Minibinder design against a BrnT family toxin

Target, a BrnT family toxin or one domain of it: MIKLIIKRIIWLEEFIEKIYLKHNVKQKEVYEILFGNTLYRFVEKGHRKNENIFVGLGKTPNERYLIVFFVYKKDGSVLVISARDMTKKEKKHYDNEK

Starting binder, 89 residues: MKSDEKVSKDEVADMIENGEDISEVIDALERFLKYSDKKERKELISRLVKALKKRGIKVSKSAFEKQLENGLLAHFVEALLYTLAKKNI

A model of the two together, with the target as the first chain:
């Protein structure tokens, strides 16, 4: 089980807008996932040194199943790239692992 | 709103090589993945390796194949392109 210590979240305004307009996900819901009981999965090494790409799967307090895509930096910073509702397959996988 | 027409692997690769807007690249990639078969997806991955290498991003073919299998290819490419473009974050 992967554990990440997230010290802060870096937001670009364009990602906040994109995630809301494209996926109807609010910035607050991303915080609820990343600081909740999150299942982290390593995706791949990042392009830049000391950065890795992860997904975080979780449920909001209102029972919304979300997957958050982010870059995890060595200093504990997270750059959120995107977030969306889980697919049915992802939801099944998440429910089986939790 | 986006057109739902099929996009070719060459079109996606060319957009990456030319440094086109990342949101447009990802939308095109998502449309390609929506309508492509298994053979076309393997061909795309070969083109992704080459296109991204020209932009200075070295990622193995197997890494892309893994993310395709996991349904995460578009998001993986998105993360790579944004970290390339946004060097100060």
């Amino acid at each position: 089980m992967i554990k990440l210590i997230i010290k802060r979240i870096i937001w670009l305004e364009e990602f906040i807008e994109k995630i809301y307009l494209k996926h109807n996900v609010k910035q607050k819901e991303v915080y609820e996932i990343l600081f909740g009981n999150t299942l982290y999965r390593f995706v791949e090494k990042g392009h830049r040194k000391n950065e890795n790409i992860f997904v975080g799967l979780g449920k909001t307090p209102n029972e919304r199943y979300l997957i958050v895509f982010f870059v995890y930096k060595k200093d504990g910073s997270v750059l959120v790239i995107s977030a969306r509702d889980m697919t049915k397959k992802e939801k099944k996988h998440y429910d089986n692992e939790k | 709103m986006k057109s739902d027409e099929k996009v070719s692997k060459d079109e996606v690769a060319d957009m990456i090589e030319n440094g086109e807007d990342i949101s447009e690249v990802i939308d095109a990639l998502e449309r390609f993945l929506k309508y492509s078969d298994k053979k076309e997806r393997k061909e795309l991955i070969s083109r992704l390796v080459k296109a991204l290498k020209k932009r200075g991003i070295k990622v193995s073919k197997s890494a892309f194949e893994k993310q395709l299998e996991n349904g995460l290819l578009a998001h993986f490419v998105e993360a790579l392109l944004y970290t390339l473009a946004k060097k100060n974050i």

The target's site centers on strands bearing Val43, Ile53, Val55, Ile67, Phe69 and Ile81. Around them lie a helix with Glu14, Phe15, Lys18 and Lys22, and a loop with His47 and Arg48. The binder meets this surface mainly through its fifth helix and the tail that follows.

All structures and binding changes here are computed, not measured. Mutations are always in the binder, and each variant is made from and compared with the working design, initially the starting sequence.

Leu72Tyr, Glu78Met and Ile89Gln together are predicted to weaken binding greatly. Tyr72 reaches beyond the target's Phe69 to Val55 and Ile67, and Met78 trades a salt bridge with the target's Lys18 for contact with Phe15. Gln89 loses the hold Ile89 had on the target's Leu12, Leu79, Arg48 and Lys73, so a loosened tail may outweigh the gains.

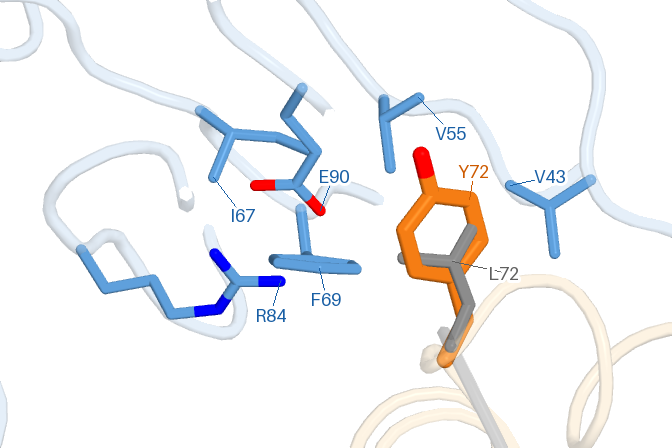
Leu72Tyr near the target's Val55, Ile67 and Phe69, with the old side chain gray, the new one orange and target residues blue. These views use one predicted model apiece and draw its polar contacts as dashes; the description keeps to bonds found in a majority of the models.

A variant with Ala79Asn, Lys86Arg and Asn88His is expected to be a far weaker binder. It cannot be placed reliably on the target, so its contacts are unknown. Ala79 sat against the target's Ile53 and Ile81, where a larger, polar side chain plausibly fits badly.

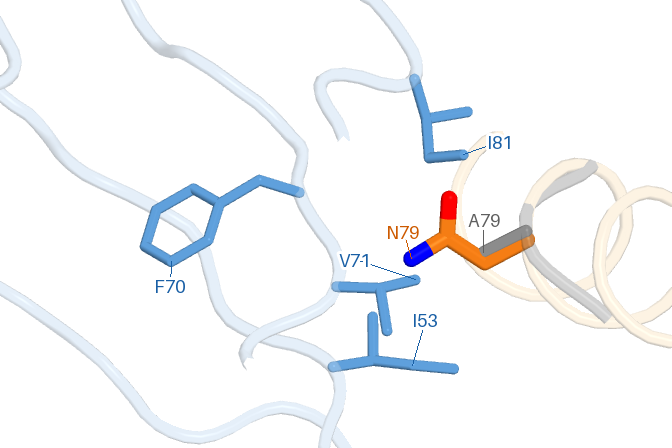
Ala79Asn laid onto the earlier design's pose, near the target's Ile53 and Ile81.

Leu72Val with Leu84Ile underperforms in silico. The new residues keep their respective target partners, Phe69 and His47, so the contacts do not explain the loss. Both are beta-branched, which generally suits a helix less well than leucine.

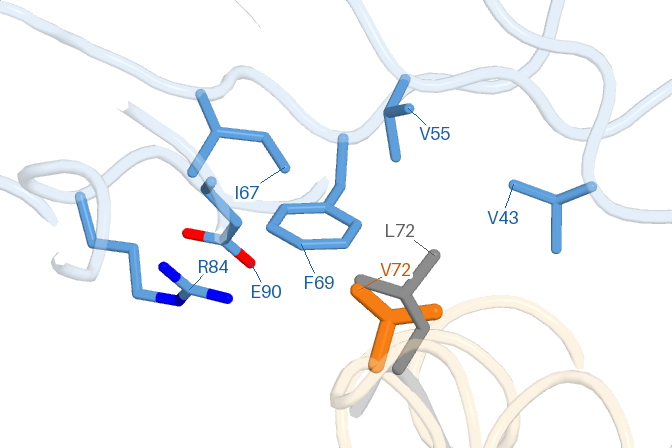
Leu72Val beside the target's Val55, Ile67 and Phe69.

Combining Glu78Gln and Thr83Gln is predicted to impair binding severely. Gln83 adds hydrogen bonds to the backbone of the target's His47 and Glu51. Neutral Gln78 gives up the salt bridge to the target's Lys18, although the binder's Asp27 picks it up, and Ile89 slips off the target's Leu12. The added bonds apparently cannot compensate.

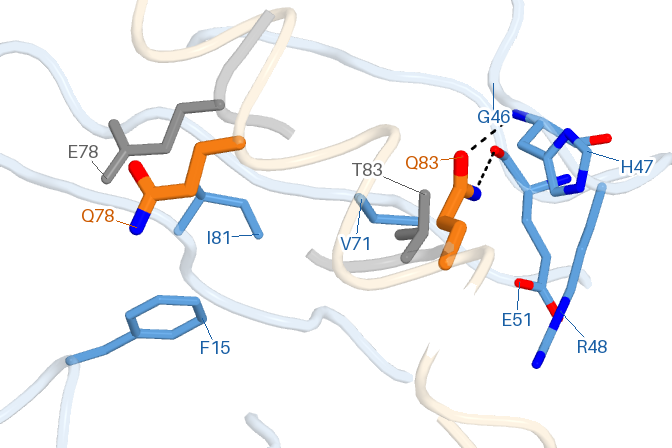
Thr83Gln and Glu78Gln with the target's Phe15, His47, Glu51 and Ile81.

Glu30Ser, Leu84Ala and Lys86Glu are jointly expected to hurt a great deal. Ala84 still touches the target's His47, but Ser30 loses the salt bridge to Lys22. The charge reversal at 86 removes another to the target's Glu14, along with contact to Leu12. Losing both ion pairs is a likely cost.

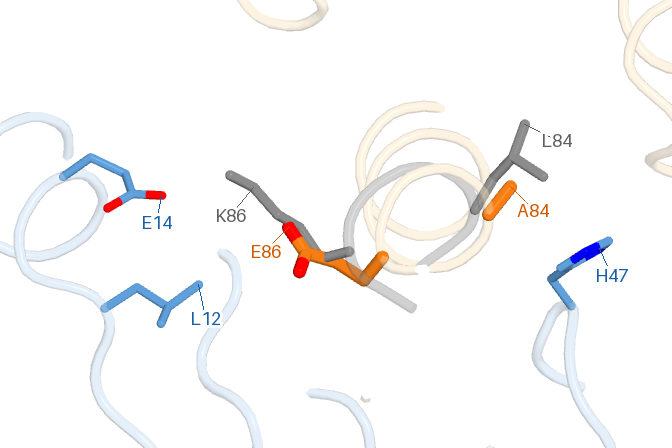
Lys86Glu and Leu84Ala with the target's Leu12, Glu14 and His47.

The pair Phe76Leu and Thr83Glu is predicted to weaken binding. Leu76 meets the target's Val43 and Glu44 but lacks the ring's contact with Ile53. Glu83 hydrogen-bonds to the backbone of the target's His47 and Arg48, yet brings a negative charge close to Glu51. Either drawback could be responsible.

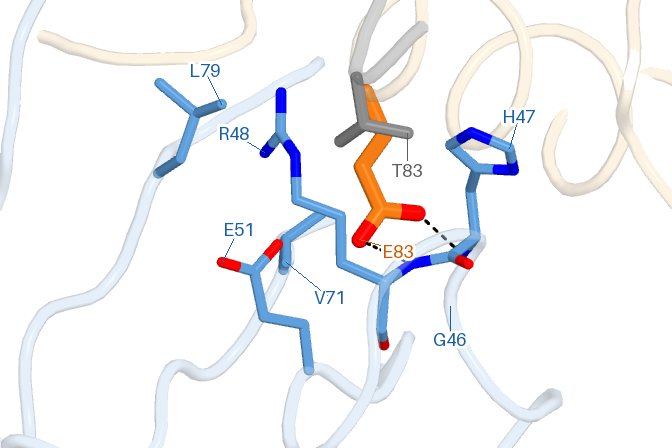
Thr83Glu among the target's His47, Arg48 and Glu51.

With Ala63Ser, Ala79Asp and Asn88Leu, the binder underperforms badly in silico. Again no dependable bound arrangement emerges. Both variants that put a polar group at 79 share this fate, suggesting that the target's Ile53 and Ile81 want a small nonpolar neighbor, though neither isolates the mutation.

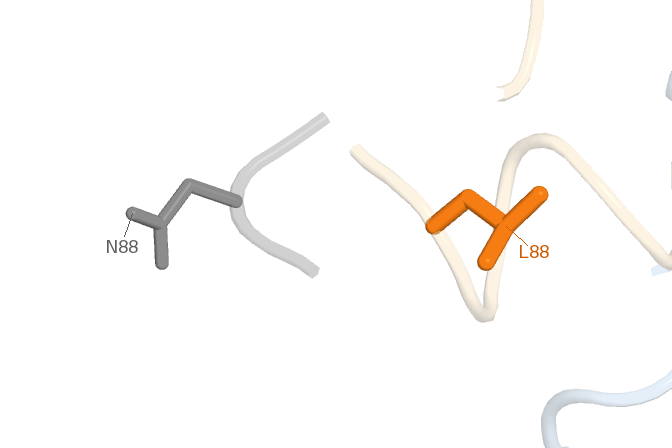
Asn88Leu laid onto the earlier design's pose, with no target residue near enough to draw.

His75Pro, Glu78Met and Leu84Ala give what is expected to be a much weaker binder. Pro75 stays against the target's Phe69 but cannot keep the hydrogen bond to Arg84, while Met78 gains Phe15. Elsewhere, the binder's Ile57, Gln67 and Thr83 lose interactions with the target's His47, Val43 and Arg48, respectively, hinting at poorer seating along that edge.

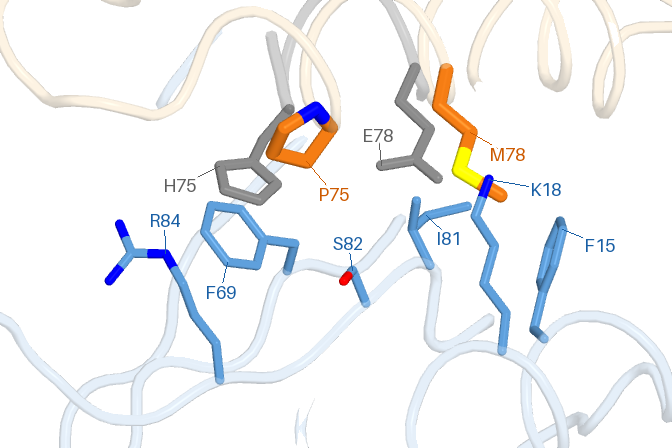
His75Pro and Glu78Met with the target's Phe15, Lys18, Phe69 and Arg84.

Lys87Pro plus Ile89Gln is predicted to impair binding sharply. Both positions lose backbone hydrogen bonds to the target's Arg48, and polar Gln89 again fails to replace isoleucine against Leu12 and Leu79. The tail seems to matter as an anchor.

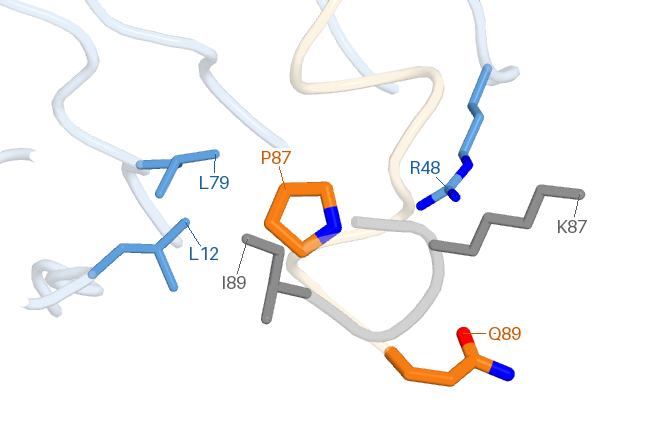
Ile89Gln and Lys87Pro near the target's Leu12, Arg48 and Leu79, with the old binder laid onto the new pose.

Ile57Thr, Glu78Asp and Leu84Ala are expected to hurt considerably. The shorter Asp78 keeps the salt bridge to the target's Lys18 but no longer reaches Ile81. Thr57 and Ala84 only graze the target's His47, so shrinking both neighbors may leave its ring poorly covered.

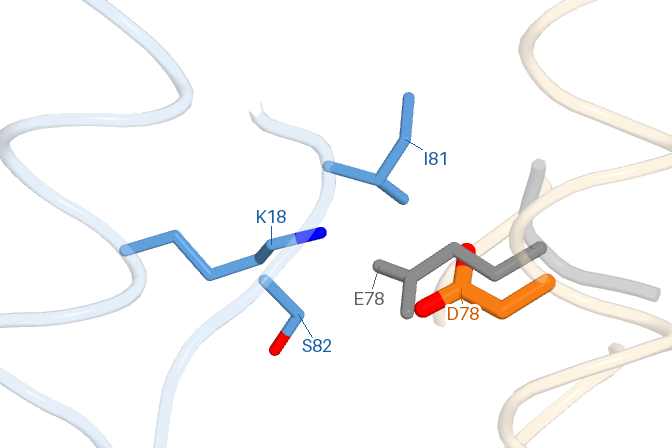
Glu78Asp near the target's Lys18 and Ile81.

The variant carrying Ala63Arg, Leu72Ala and Leu84Asp underperforms by a wide margin in silico. Arg63 gains a salt bridge to the target's Glu44, and Asp84 a backbone hydrogen bond to His47. Ala72, however, is too short to reach the target's Phe69, and the polar gains may not repay that lost hydrophobic contact.

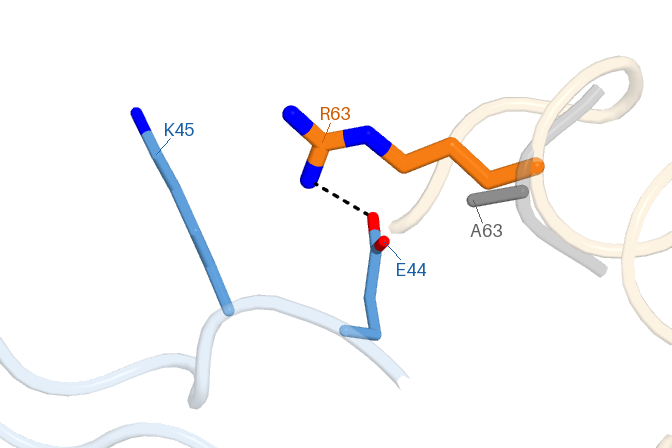
Ala63Arg beside the target's Glu44 and Lys45.

Leu72Tyr with His75Pro is predicted to strengthen binding. Where leucine touched only the target's Phe69, the tyrosine ring also covers Val43, Val55 and Ile67. Pro75 keeps Phe69 and sits early in the helix, where proline is more easily tolerated. The broader hydrophobic contact plausibly outweighs the lost bond to the target's Arg84. Each mutation previously appeared with other partners in a poorer variant, so neither earns the credit alone. This becomes the working design.

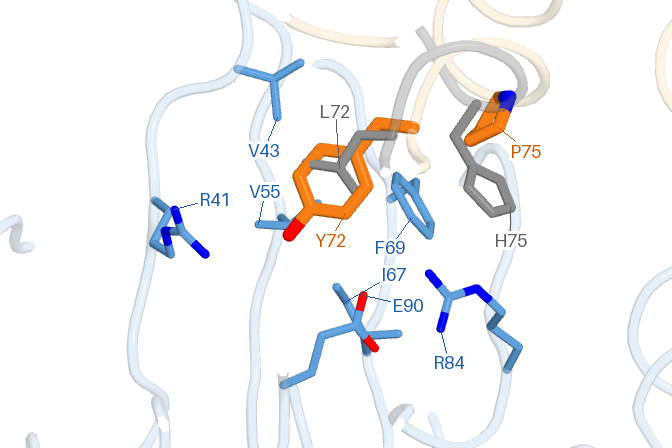
Leu72Tyr and His75Pro with the target's Val43, Val55, Ile67, Phe69 and Arg84.

Ala63Ser and Tyr72Arg are expected to yield a far weaker binder. The binder shifts on the target: Arg72 leaves the hydrophobic patch for Leu12, and Ser63 moves from Glu44 to the fringe of Glu14. A charged side chain probably cannot settle where the ring lay.

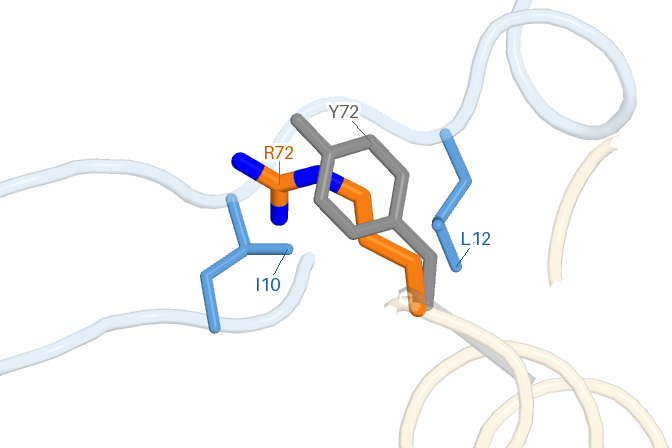
Tyr72Arg near the target's Ile10 and Leu12, with the old binder laid onto the new pose.

Tyr35Leu, Glu78Met and Leu84Ala together outperform the working design in silico and are carried forward. Nonpolar Met78 lies against the target's Phe15 and Ile81, while the binder's Asp27 takes over the salt bridge to Lys18 and its Tyr82 gains a hydrogen bond to Glu14. Ala84 retains the target's His47, and position 35 makes no lasting contact before or after. Met78 and Ala84 fared poorly alongside Pro75 earlier, so their value seems to depend on context, perhaps on Tyr72 or Leu35.

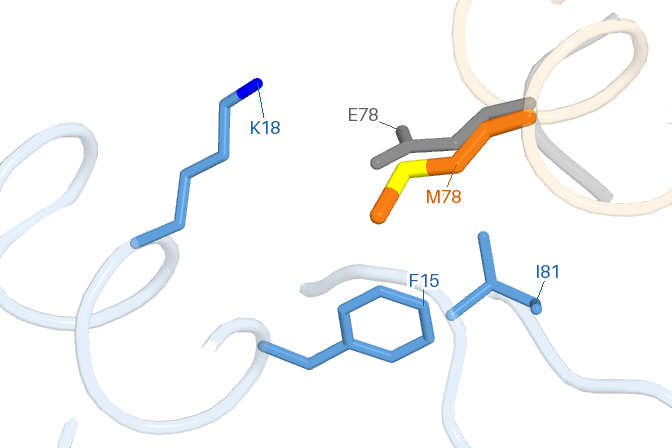
Glu78Met with the target's Phe15, Lys18 and Ile81.

Lys6Pro, Tyr82Phe and Ile89Gln are predicted to weaken binding markedly. Position 6 stays clear of the interface. Phe82 lacks the hydroxyl that bonded to the target's Glu14, Gln89 lets go of the target, and the binder's Lys86 loses Leu12 and Arg48. This again points to a loosened tail.

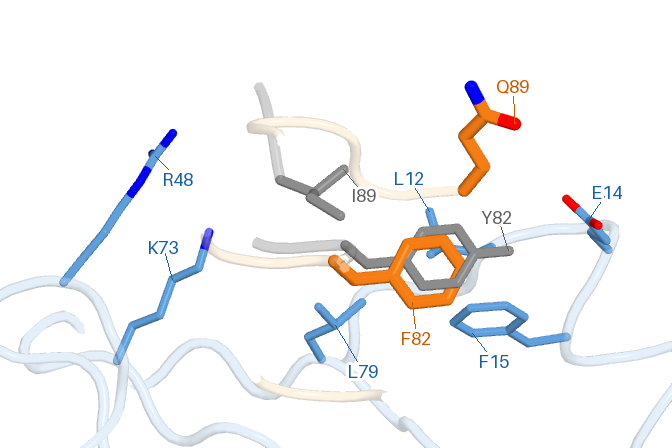
Tyr82Phe and Ile89Gln with the target's Leu12, Glu14, Phe15 and Leu79.

The set Tyr82Phe, Thr83Gln and Ile89Gln is expected to hurt. The bond to the target's Glu14 and the grip of Ile89 vanish again, but Gln83 bonds to the backbone of the target's His47 and Glu51, and Phe82 reaches Leu79. These gains may explain the smaller loss than in the previous variant, although Lys6Pro is also absent.

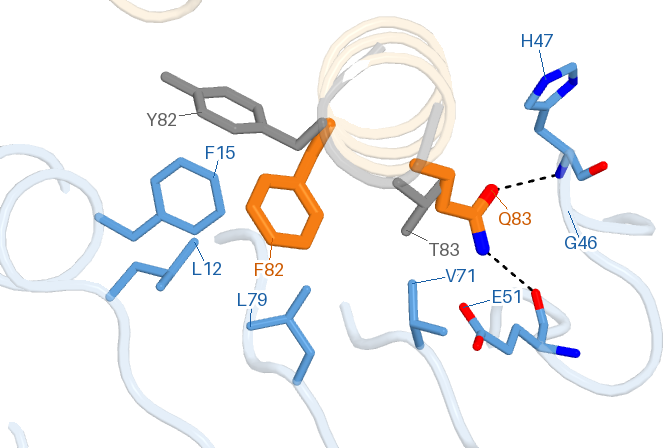
Thr83Gln and Tyr82Phe with the target's Phe15, His47, Glu51 and Leu79.

The best design overall carries Tyr35Leu, Leu72Tyr, His75Pro, Glu78Met and Leu84Ala. It is expected to be a much stronger binder than the start, and its interface is modelled with confidence.

Final sequence: MKSDEKVSKDEVADMIENGEDISEVIDALERFLKLSDKKERKELISRLVKALKKRGIKVSKSAFEKQLENGYLAPFVMALLYTAAKKNI

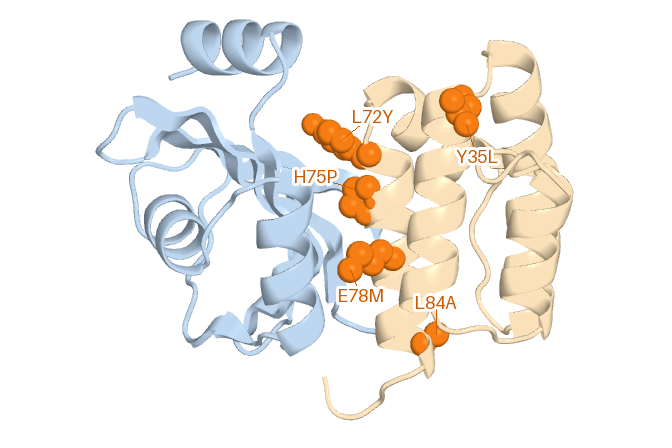
The final complex, with the target pale blue, the binder pale orange and side chains that differ from the start as orange spheres.

The predictions favor broad hydrophobic coverage of the target's strands, though no mutation was tested alone. The binder's position 72 suits a large aromatic over the target's Val43, Val55, Ile67 and Phe69, with Pro75 beside it. Phe76 and a small, nonpolar Ala79 cover the target's Ile53. In this setting, methionine at 78 suits the target's Phe15 and Ile81, and alanine suffices at 84 with Ile57 still against the target's His47.

At the edges, the predictions favor acidic binder residues at 27 and 30 facing the target's Lys18 and Lys22, and tyrosine at 82 bonding to Glu14. They also favor an anchored tail, with Lys86 and Ile89 against the target's Leu12 and their backbones bonded to Arg48. They disfavor variants with small or charged residues at 72, polar residues at 79, an acid at 86 or glutamine at 89. Extra polar bonds from 63, 83 or 84 never offset the losses that came with them.